The binder covers a largely helical face of nitrogen regulatory protein P-II from Syntrophus, where two helices and their adjoining loops present a mixture of nonpolar and charged side chains. The binder is a 120-residue nanobody, and both chains are numbered sequentially rather than by an antibody scheme. All structures and binding changes are computed predictions, and none is confirmed by measurement.

Target sequence: MMKMLMIVYAETVDQDVMAALAQVDIKKFIKMERVMGRSPEIENMAQEGSIYWTEKYILLMLAVKDEEVQNVTDMFRKLKKEHPVKGGYHVFVVPMEQLL

Starting nanobody: QVQLQESGGGSVQAGGSLRLSCVASGSTGIFIIMDWYRQAPGKQRELVAGILYSRVPNYGDFVKGRFTISRDNAKNTVYLQMDSLKPEDTAVYYCAAIRVSRGGGFEFYWGHGTQVTVSS

The predicted pose of the binder on its target:
Amino acid sequence: MMKMLMIVYAETVDQDVMAALAQVDIKKFIKMERVMGRSPEIENMAQEGSIYWTEKYILLMLAVKDEEVQNVTDMFRKLKKEHPVKGGYHVFVVPMEQLL
Amino acid sequence: QVQLQESGGGSVQAGGSLRLSCVASGSTGIFIIMDWYRQAPGKQRELVAGILYSRVPNYGDFVKGRFTISRDNAKNTVYLQMDSLKPEDTAVYYCAAIRVSRGGGFEFYWGHGTQVTVSS
């Protein structure tokens, strides 16, 4: 059984996310770059009247087996705890079925 | 075996500067995080600064811009530039390096520490 992990983080830490994924031997994912987003952690820095989008995000989509979900999410949970960054790390677990 | 070796400690008068270095050896992997901690006599160990592989830093609140962390990924080395030193900065400074295990946990490695003494 598979789950889709959708992971959003600021592009400034992309090298660290890529290094971490390689160390857990995850090599298959789709990466969307130049994703614009807004979150409460960033909003105070973007409070000039005409500026709503101040961070560039990366969105990863990984399909992982059910038994691997905890290991990957724990990796991001610990990364967020040990080295918090502006924009944070956001991890969503989504049910999936891959038909092709 | 991963080994961490600190250097650059010593004695200096208040207002002075020191630069600490820590070299990690014995690893073929990447240390996602490298940190400096300190521990004064009778106090708990506290984070001074940490730095991601991408070189994004974070600092303990007490640093107030006086210290600068950096790293050289090719040499597996982390540095701590300490300026405007105060007697309160007197402590043993420890290097820590962190990598991700294949199971998704973090593996922590600690150096032996280097003494920093700041006299009035």
């Amino acid at each position: 059984m598979m789950k889709m992990l959708m992971i959003v983080y600021a592009e400034t830490v992309d090298q660290d996310v890529m290094a971490a994924l390689a160390q857990v031997d995850i090599k298959k994912f789709i990466k969307m770059e130049r994703v614009m987003g807004r979150s409460p952690e960033i909003e105070n820095m973007a409070q000039e009247g005409s500026i709503y989008w101040t961070e560039k995000y990366i969105l990863l989509m990984l399909a992982v087996k059910d038994e691997e979900v905890q290991n990957v999410t724990d990796m991001f949970r610990k990364l967020k705890k040990e080295h918090p960054v502006k924009g944070g790390y956001h991890v969503f677990v989504v049910p999936m079925e891959q038909l092709l | 075996q991963v080994q961490l070796q600190e250097s650059g400690g010593g004695s200096v008068q208040a207002g002075g500067s020191l630069r600490l270095s820590c070299v990690a050896s014995g690893s073929t992997g990447i240390f996602i995080i490298m940190d400096w901690y300190r521990q004064a006599p009778g106090k708990q160990r506290e984070l001074v600064a940490g730095i991601l592989y991408s070189r994004v830093p974070n600092y303990g609140d007490f640093v107030k811009g006086r210290f600068t962390i950096s790293r050289d990924n090719a040499k597996n080395t982390v540095y701590l530039q300490m300026d405007s030193l105060k007697p309160e900065d007197t402590a043993v400074y420890y290097c820590a390096a962190i990598r991700v295990s294949r199971g998704g946990g973090f593996e922590f490695y600690w150096g032996h520490g280097t003494q920093v003494t700041v006299s009035s």

Each round makes substitutions in the nanobody and compares the result with the baseline, the best design up to that point.

Round 1 tests V100E in CDR3. V100 packs against target A20, Q23 and M75, and its backbone hydrogen-bonds to Q23. The takeaway is that predicted binding deteriorates. The variant has no reliable docking position, probably because a carboxylate is costly to bury in this largely nonpolar patch.

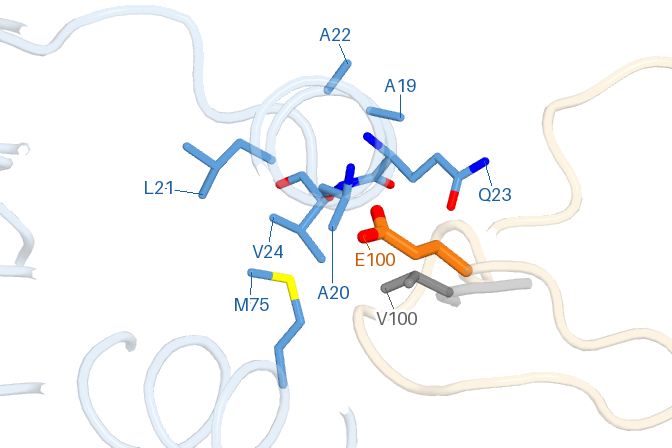
V100E overlaid on the baseline pose near target A20, Q23 and M75, with the old side chain gray, the new one orange and target residues blue. These views use one predicted model apiece and draw its polar contacts as dashes; the text counts only contacts that most of the models share.

Round 2 combines P57L+R102K. P57 in CDR2 grazes target H83, while R102 in CDR3 lies at the edge of target Q23, V24 and D25. The model indicates impaired binding. Again no dependable pose emerges. Lysine preserves the charge and leucine removes a backbone constraint, but the two effects cannot be separated.

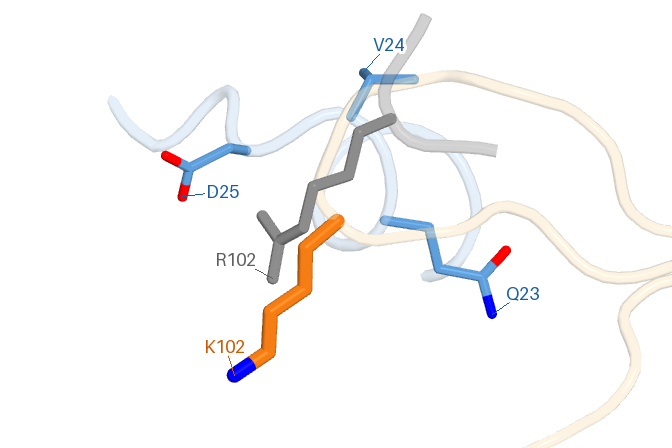
R102K overlaid on the baseline pose beside target Q23, V24 and D25.

Round 3 introduces G29S+S101N. G29 in CDR1 only brushes target Q23, and S101 in CDR3 brushes Q23 and V24. The pair amounts to a large upgrade in predicted binding and becomes the baseline. Both new residues remain peripheral. Elsewhere, binder Y37 and the N58 backbone gain hydrogen bonds to target E82 and H83, respectively, while binder V100 loses target A20. An indirect effect on loop shape is plausible, although neither substitution can be credited alone.

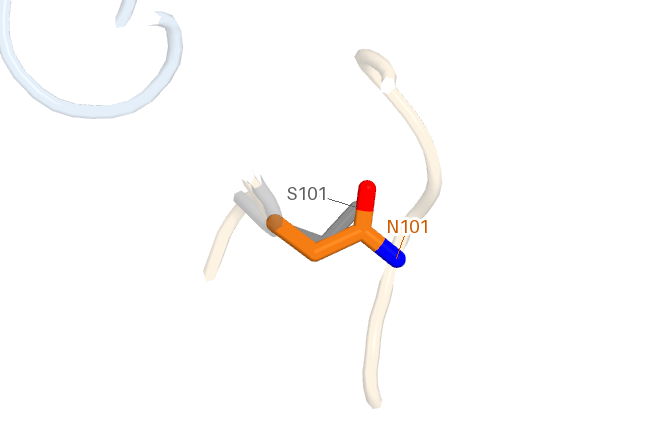
S101N, with no target residue close enough to be drawn.

Round 4 tests V56I+N101S. V56 in CDR2 hydrogen-bonds through its backbone to target H83, and N101 has marginal contact with target Q23 and V24. On balance, predicted binding holds steady, and the baseline stays. I56 keeps the bond and reaches target T12 and V13, while S101 remains peripheral. Asparagine at 101 therefore seems dispensable, unless the added packing offsets its loss.

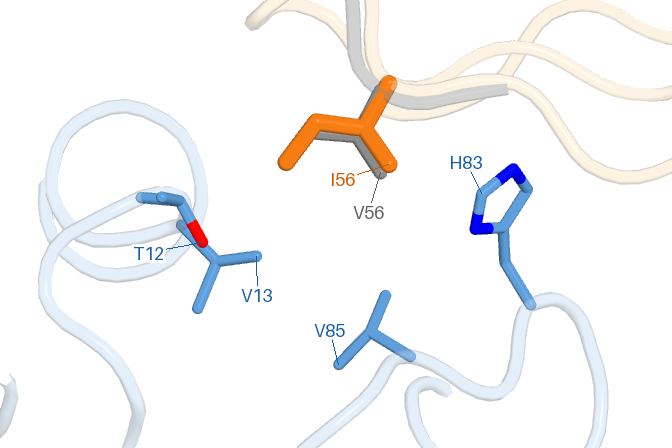
V56I beside target T12, V13, H83 and V85.

Round 5 pairs L52Y+F108N. L52 in CDR2 rests against target D16 and H83, and F108 in CDR3 against target E82. The model reports essentially unaltered binding, so neither is kept. Y52 extends its packing to target V13, L79 and V85 and hydrogen-bonds to Y89 and the H83 backbone. N108 makes no persistent contact, and binder I33 and Y37 also lose target E82. Gains around H83 may cancel losses around E82.

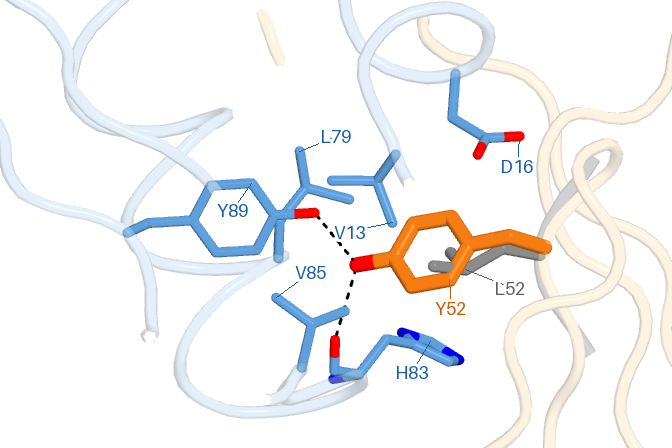
L52Y among target V13, D16, L79, H83, V85 and Y89.

Round 6 makes I98F+F106L in CDR3. I98 packs against target E82, and F106 spans target K78, L79 and E82. The combination is a predicted downgrade. F98 now contacts K78, and L106 contacts M75 and K78. The backbone hydrogen bonds from binder G50, V56 and N58 to target H83 disappear, suggesting that repacking CDR3 disturbs CDR2.

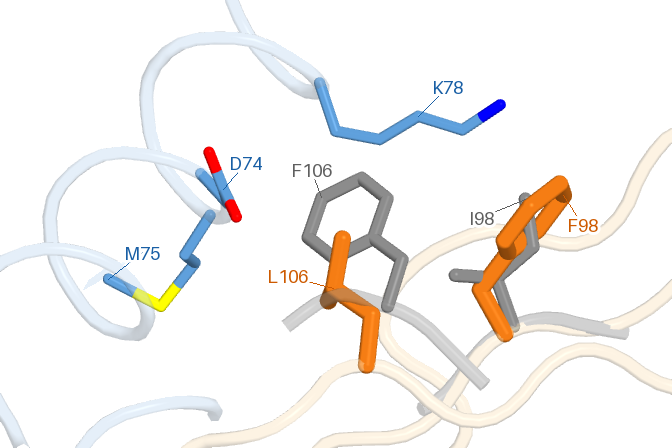
I98F+F106L near target D74, M75 and K78, with the old binder overlaid on the new pose.

Round 7 tests R102E. In the current baseline, R102 packs against target D25 and forms a salt bridge with it. Here, predicted binding deteriorates sharply. E102 merely skims target Q23 and V24, and binder N58 loses its backbone bond to target H83. Reversing the charge likely turns attraction to D25 into repulsion.

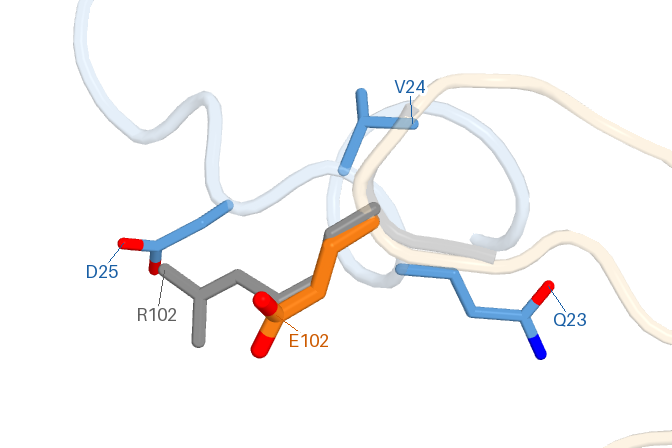
R102E beside target Q23, V24 and D25.

Round 8 combines I98Y+G103L in CDR3. I98 lies against target E82, and G103 has only slight contact with target N71. The calculation returns impaired binding. L103 gains a backbone hydrogen bond to N71, but Y98 hardly reaches E82, and binder Y37 and F106 lose their contacts with it. Both aromatic replacements at 98 weaken contact with E82, hinting at a poor fit, though neither is tested alone.

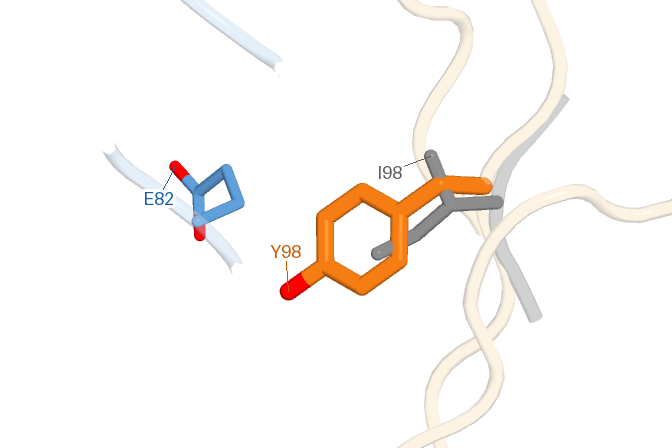
I98Y beside target E82.

Round 9 introduces N101P, at a position that only grazes target Q23 and V24. This counts as a large downgrade in predicted binding. The model cannot place the variant with confidence. Since serine and asparagine are both accommodated, proline probably interferes through its restricted backbone geometry or missing amide hydrogen.

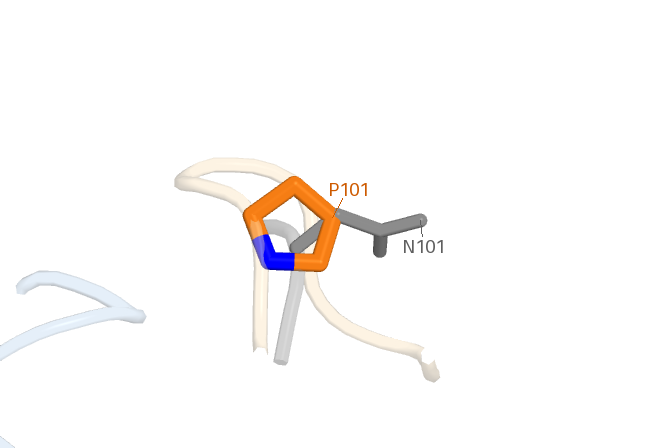
N101P, with no target residue within drawing range.

Round 10 tests I33P+P57L. I33 in CDR1 packs against target E82 and H83, while P57 is marginal to H83. The upshot is that predicted binding falls steeply. No reliable pose is found. Proline could distort CDR1, but P57L is also present in round 2, which likewise lacks a pose, so either may be responsible.

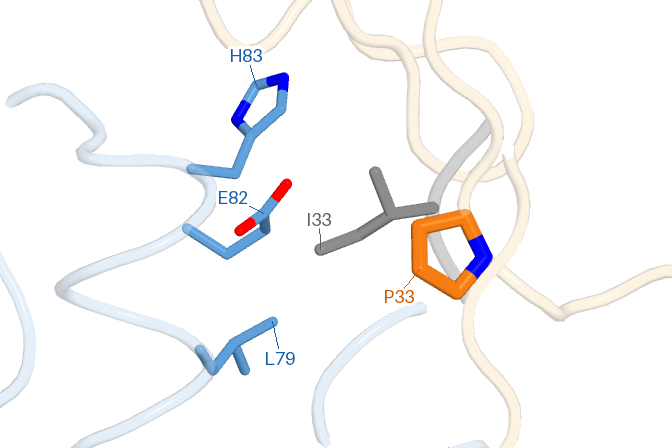
I33P overlaid on the baseline pose near target L79, E82 and H83.

Round 11 makes S54Y in CDR2. S54 hydrogen-bonds to target D16 through both backbone and side chain. The model indicates severely impaired binding. The pose shifts, Y54 settles against target M6, and binder I30 and I33 lose target Q23 and E82, respectively. The bulky ring probably cannot reproduce the close fit of serine to the D16 carboxylate.

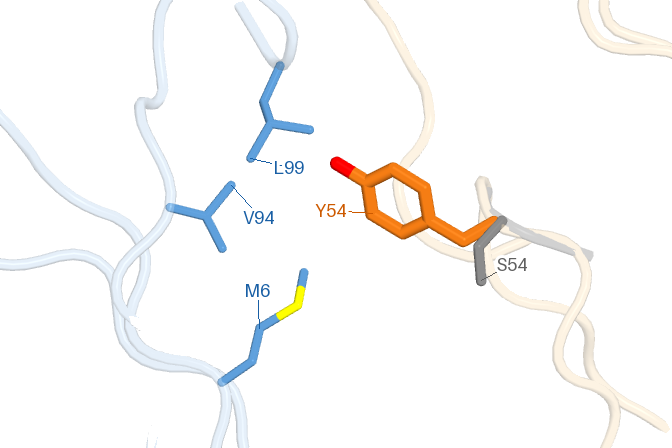
S54Y near target M6, V94 and L99, with the old binder overlaid on the new pose.

Round 12 tests N58Q in CDR2. N58 packs against target H83 and hydrogen-bonds to it through backbone and side chain. The substitution is a predicted upgrade and joins the baseline. Q58 still packs on H83 but now bonds to the backbone of target E82, while binder G50 loses its bond to H83. The extra methylene may let the amide reach a better-placed partner.

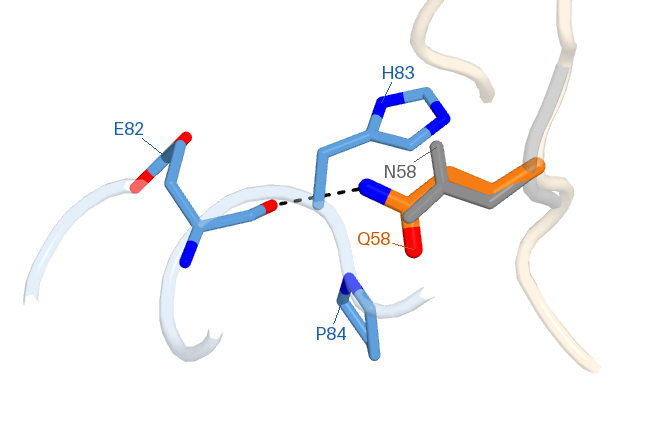
N58Q beside target E82, H83 and P84.

Round 13 examines F106L alone. F106 covers target K78, L79 and E82. In this case, predicted binding deteriorates greatly. L106 retains only K78, binder F108 loses target E82, and binder V56 loses its backbone bond to target H83. The smaller side chain appears insufficient to keep this region seated in the present background.

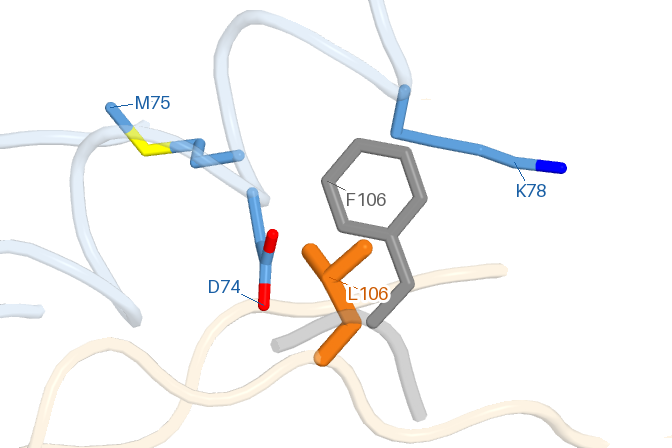
F106L near target D74, M75 and K78, with the old binder overlaid on the new pose.

Round 14 combines F106L+F108Y. F106 lies across target K78, L79 and E82, and F108 against E82. The model reports improved binding, and both enter the baseline. L106 packs on K78 and L79, Y108 packs on and hydrogen-bonds to E82, and binder I32 gains target L79. Only the hydroxyl at 108 distinguishes this variant from round 13, so it probably secures CDR3 in a position that suits leucine. F108Y is not tested without F106L.

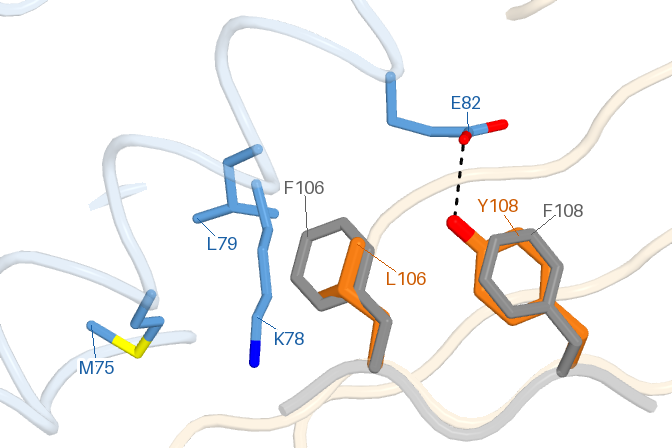
F106L+F108Y beside target M75, K78, L79 and E82.

Round 15 tests P57T, where proline has only glancing contact with target H83. It is a neutral substitution for predicted binding and is not retained. T57 is equally peripheral, although binder L106 gains contact with target E82. Proline is apparently not essential here.

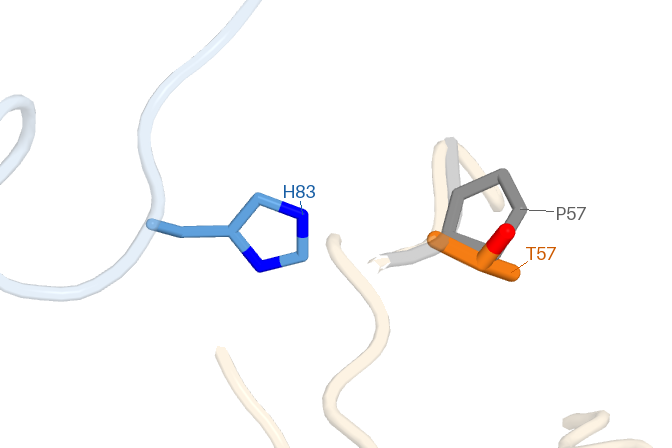
P57T beside target H83.

Round 16 pairs P57T+Q58H. P57 skirts target H83, while Q58 packs on it and bonds to the target E82 backbone. The result is that predicted binding worsens markedly. Neither new residue holds a stable contact, and binder I32 moves from target D16 and L79 to A19 and Q23. Because P57T alone is neutral, Q58H is the likely cause, perhaps because a rigid ring cannot match the reach of a flexible amide.

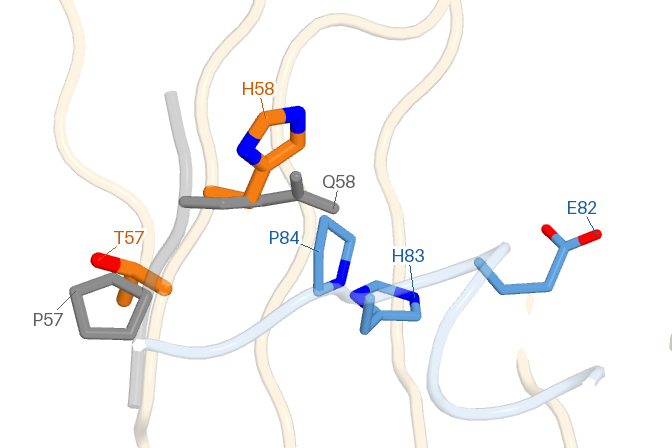
P57T+Q58H near target E82, H83 and P84.

Round 17 makes I51T in CDR2, where isoleucine scarcely contacts target H83. The calculation indicates impaired binding. T51 is similarly marginal, and binder I30 and L106 gain packing on target A19 and E82, respectively. These contacts do not explain the decline; isoleucine may instead support the nanobody fold.

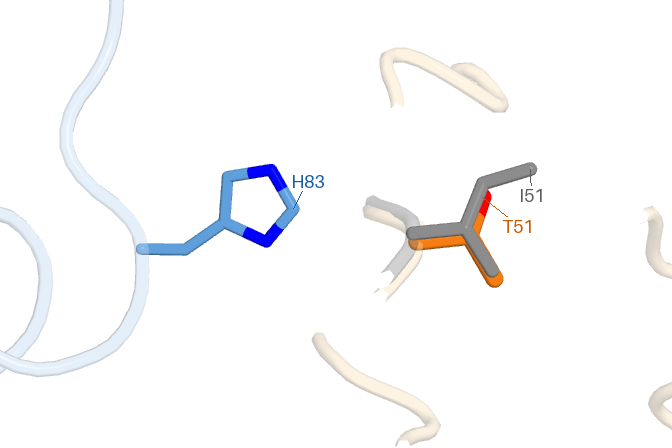
I51T beside target H83.

Round 18 tests I32L+I51K. I32 in CDR1 packs against target D16, A20 and L79, and I51 is peripheral to target H83. The pair is a large predicted downgrade. The nanobody adopts a different pose, in which both new residues only brush target Q23. Altered packing at 32 or a charge at 51 could each be responsible.

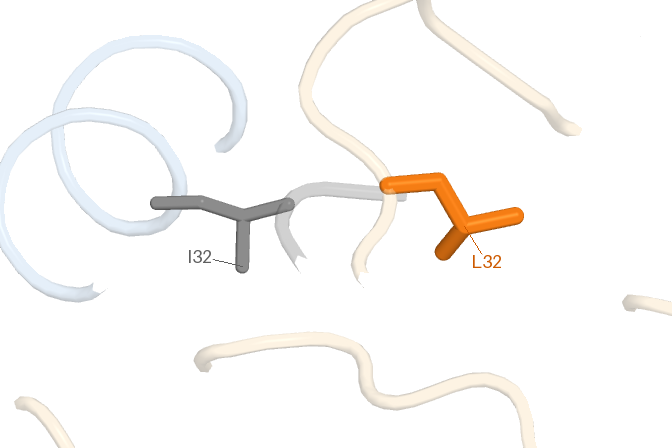
I32L, with the old binder overlaid on the new pose and no target residue close enough to be drawn.

The best design is the round 14 baseline, carrying G29S+N58Q+S101N+F106L+F108Y. Its predicted binding is far better than that of the starting nanobody, and its interface is modelled with confidence.

Final sequence: QVQLQESGGGSVQAGGSLRLSCVASGSTSIFIIMDWYRQAPGKQRELVAGILYSRVPQYGDFVKGRFTISRDNAKNTVYLQMDSLKPEDTAVYYCAAIRVNRGGGLEYYWGHGTQVTVSS

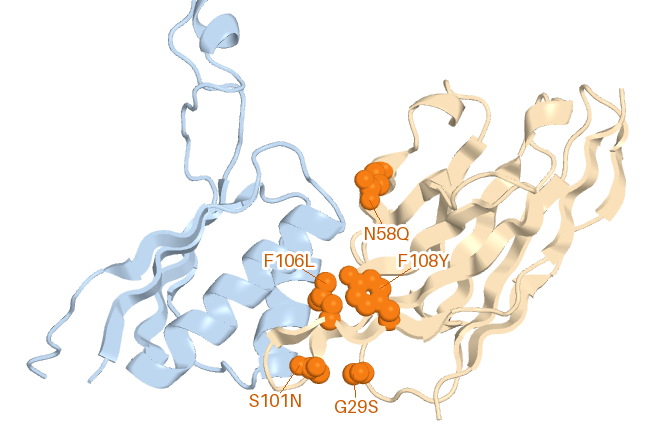
The final complex, with the target pale blue, the binder pale orange and side chains that differ from the start shown as orange spheres.

The predictions favor a binder that engages target D16 and the E82–H83 segment while covering the neighboring nonpolar surface. At D16, they favor a small hydrogen-bonding serine at binder position 54, supported by the Y53 backbone. Around E82 and H83, they favor a flexible amide at 58 and tyrosine at 108, with aliphatic packing from binder I33, L52 and I98 and a backbone bond from V56. Binder I32 covers target A20 and L79, V100 covers Q23 and M75, and L106 covers K78 and L79, although leucine at 106 is favored only alongside Y108.

The models argue against acidic residues at binder positions 100 and 102, proline at 101, a bulky ring at 54, histidine at 58 and polar replacements for I51. Aromatics at 98, proline at 33 and leucine at 32 or 57 are also suspect, but appear only in combinations. Added contacts do not reliably improve predicted binding, and every variant that loses its hold on E82 without a compensating gain around H83 fares worse.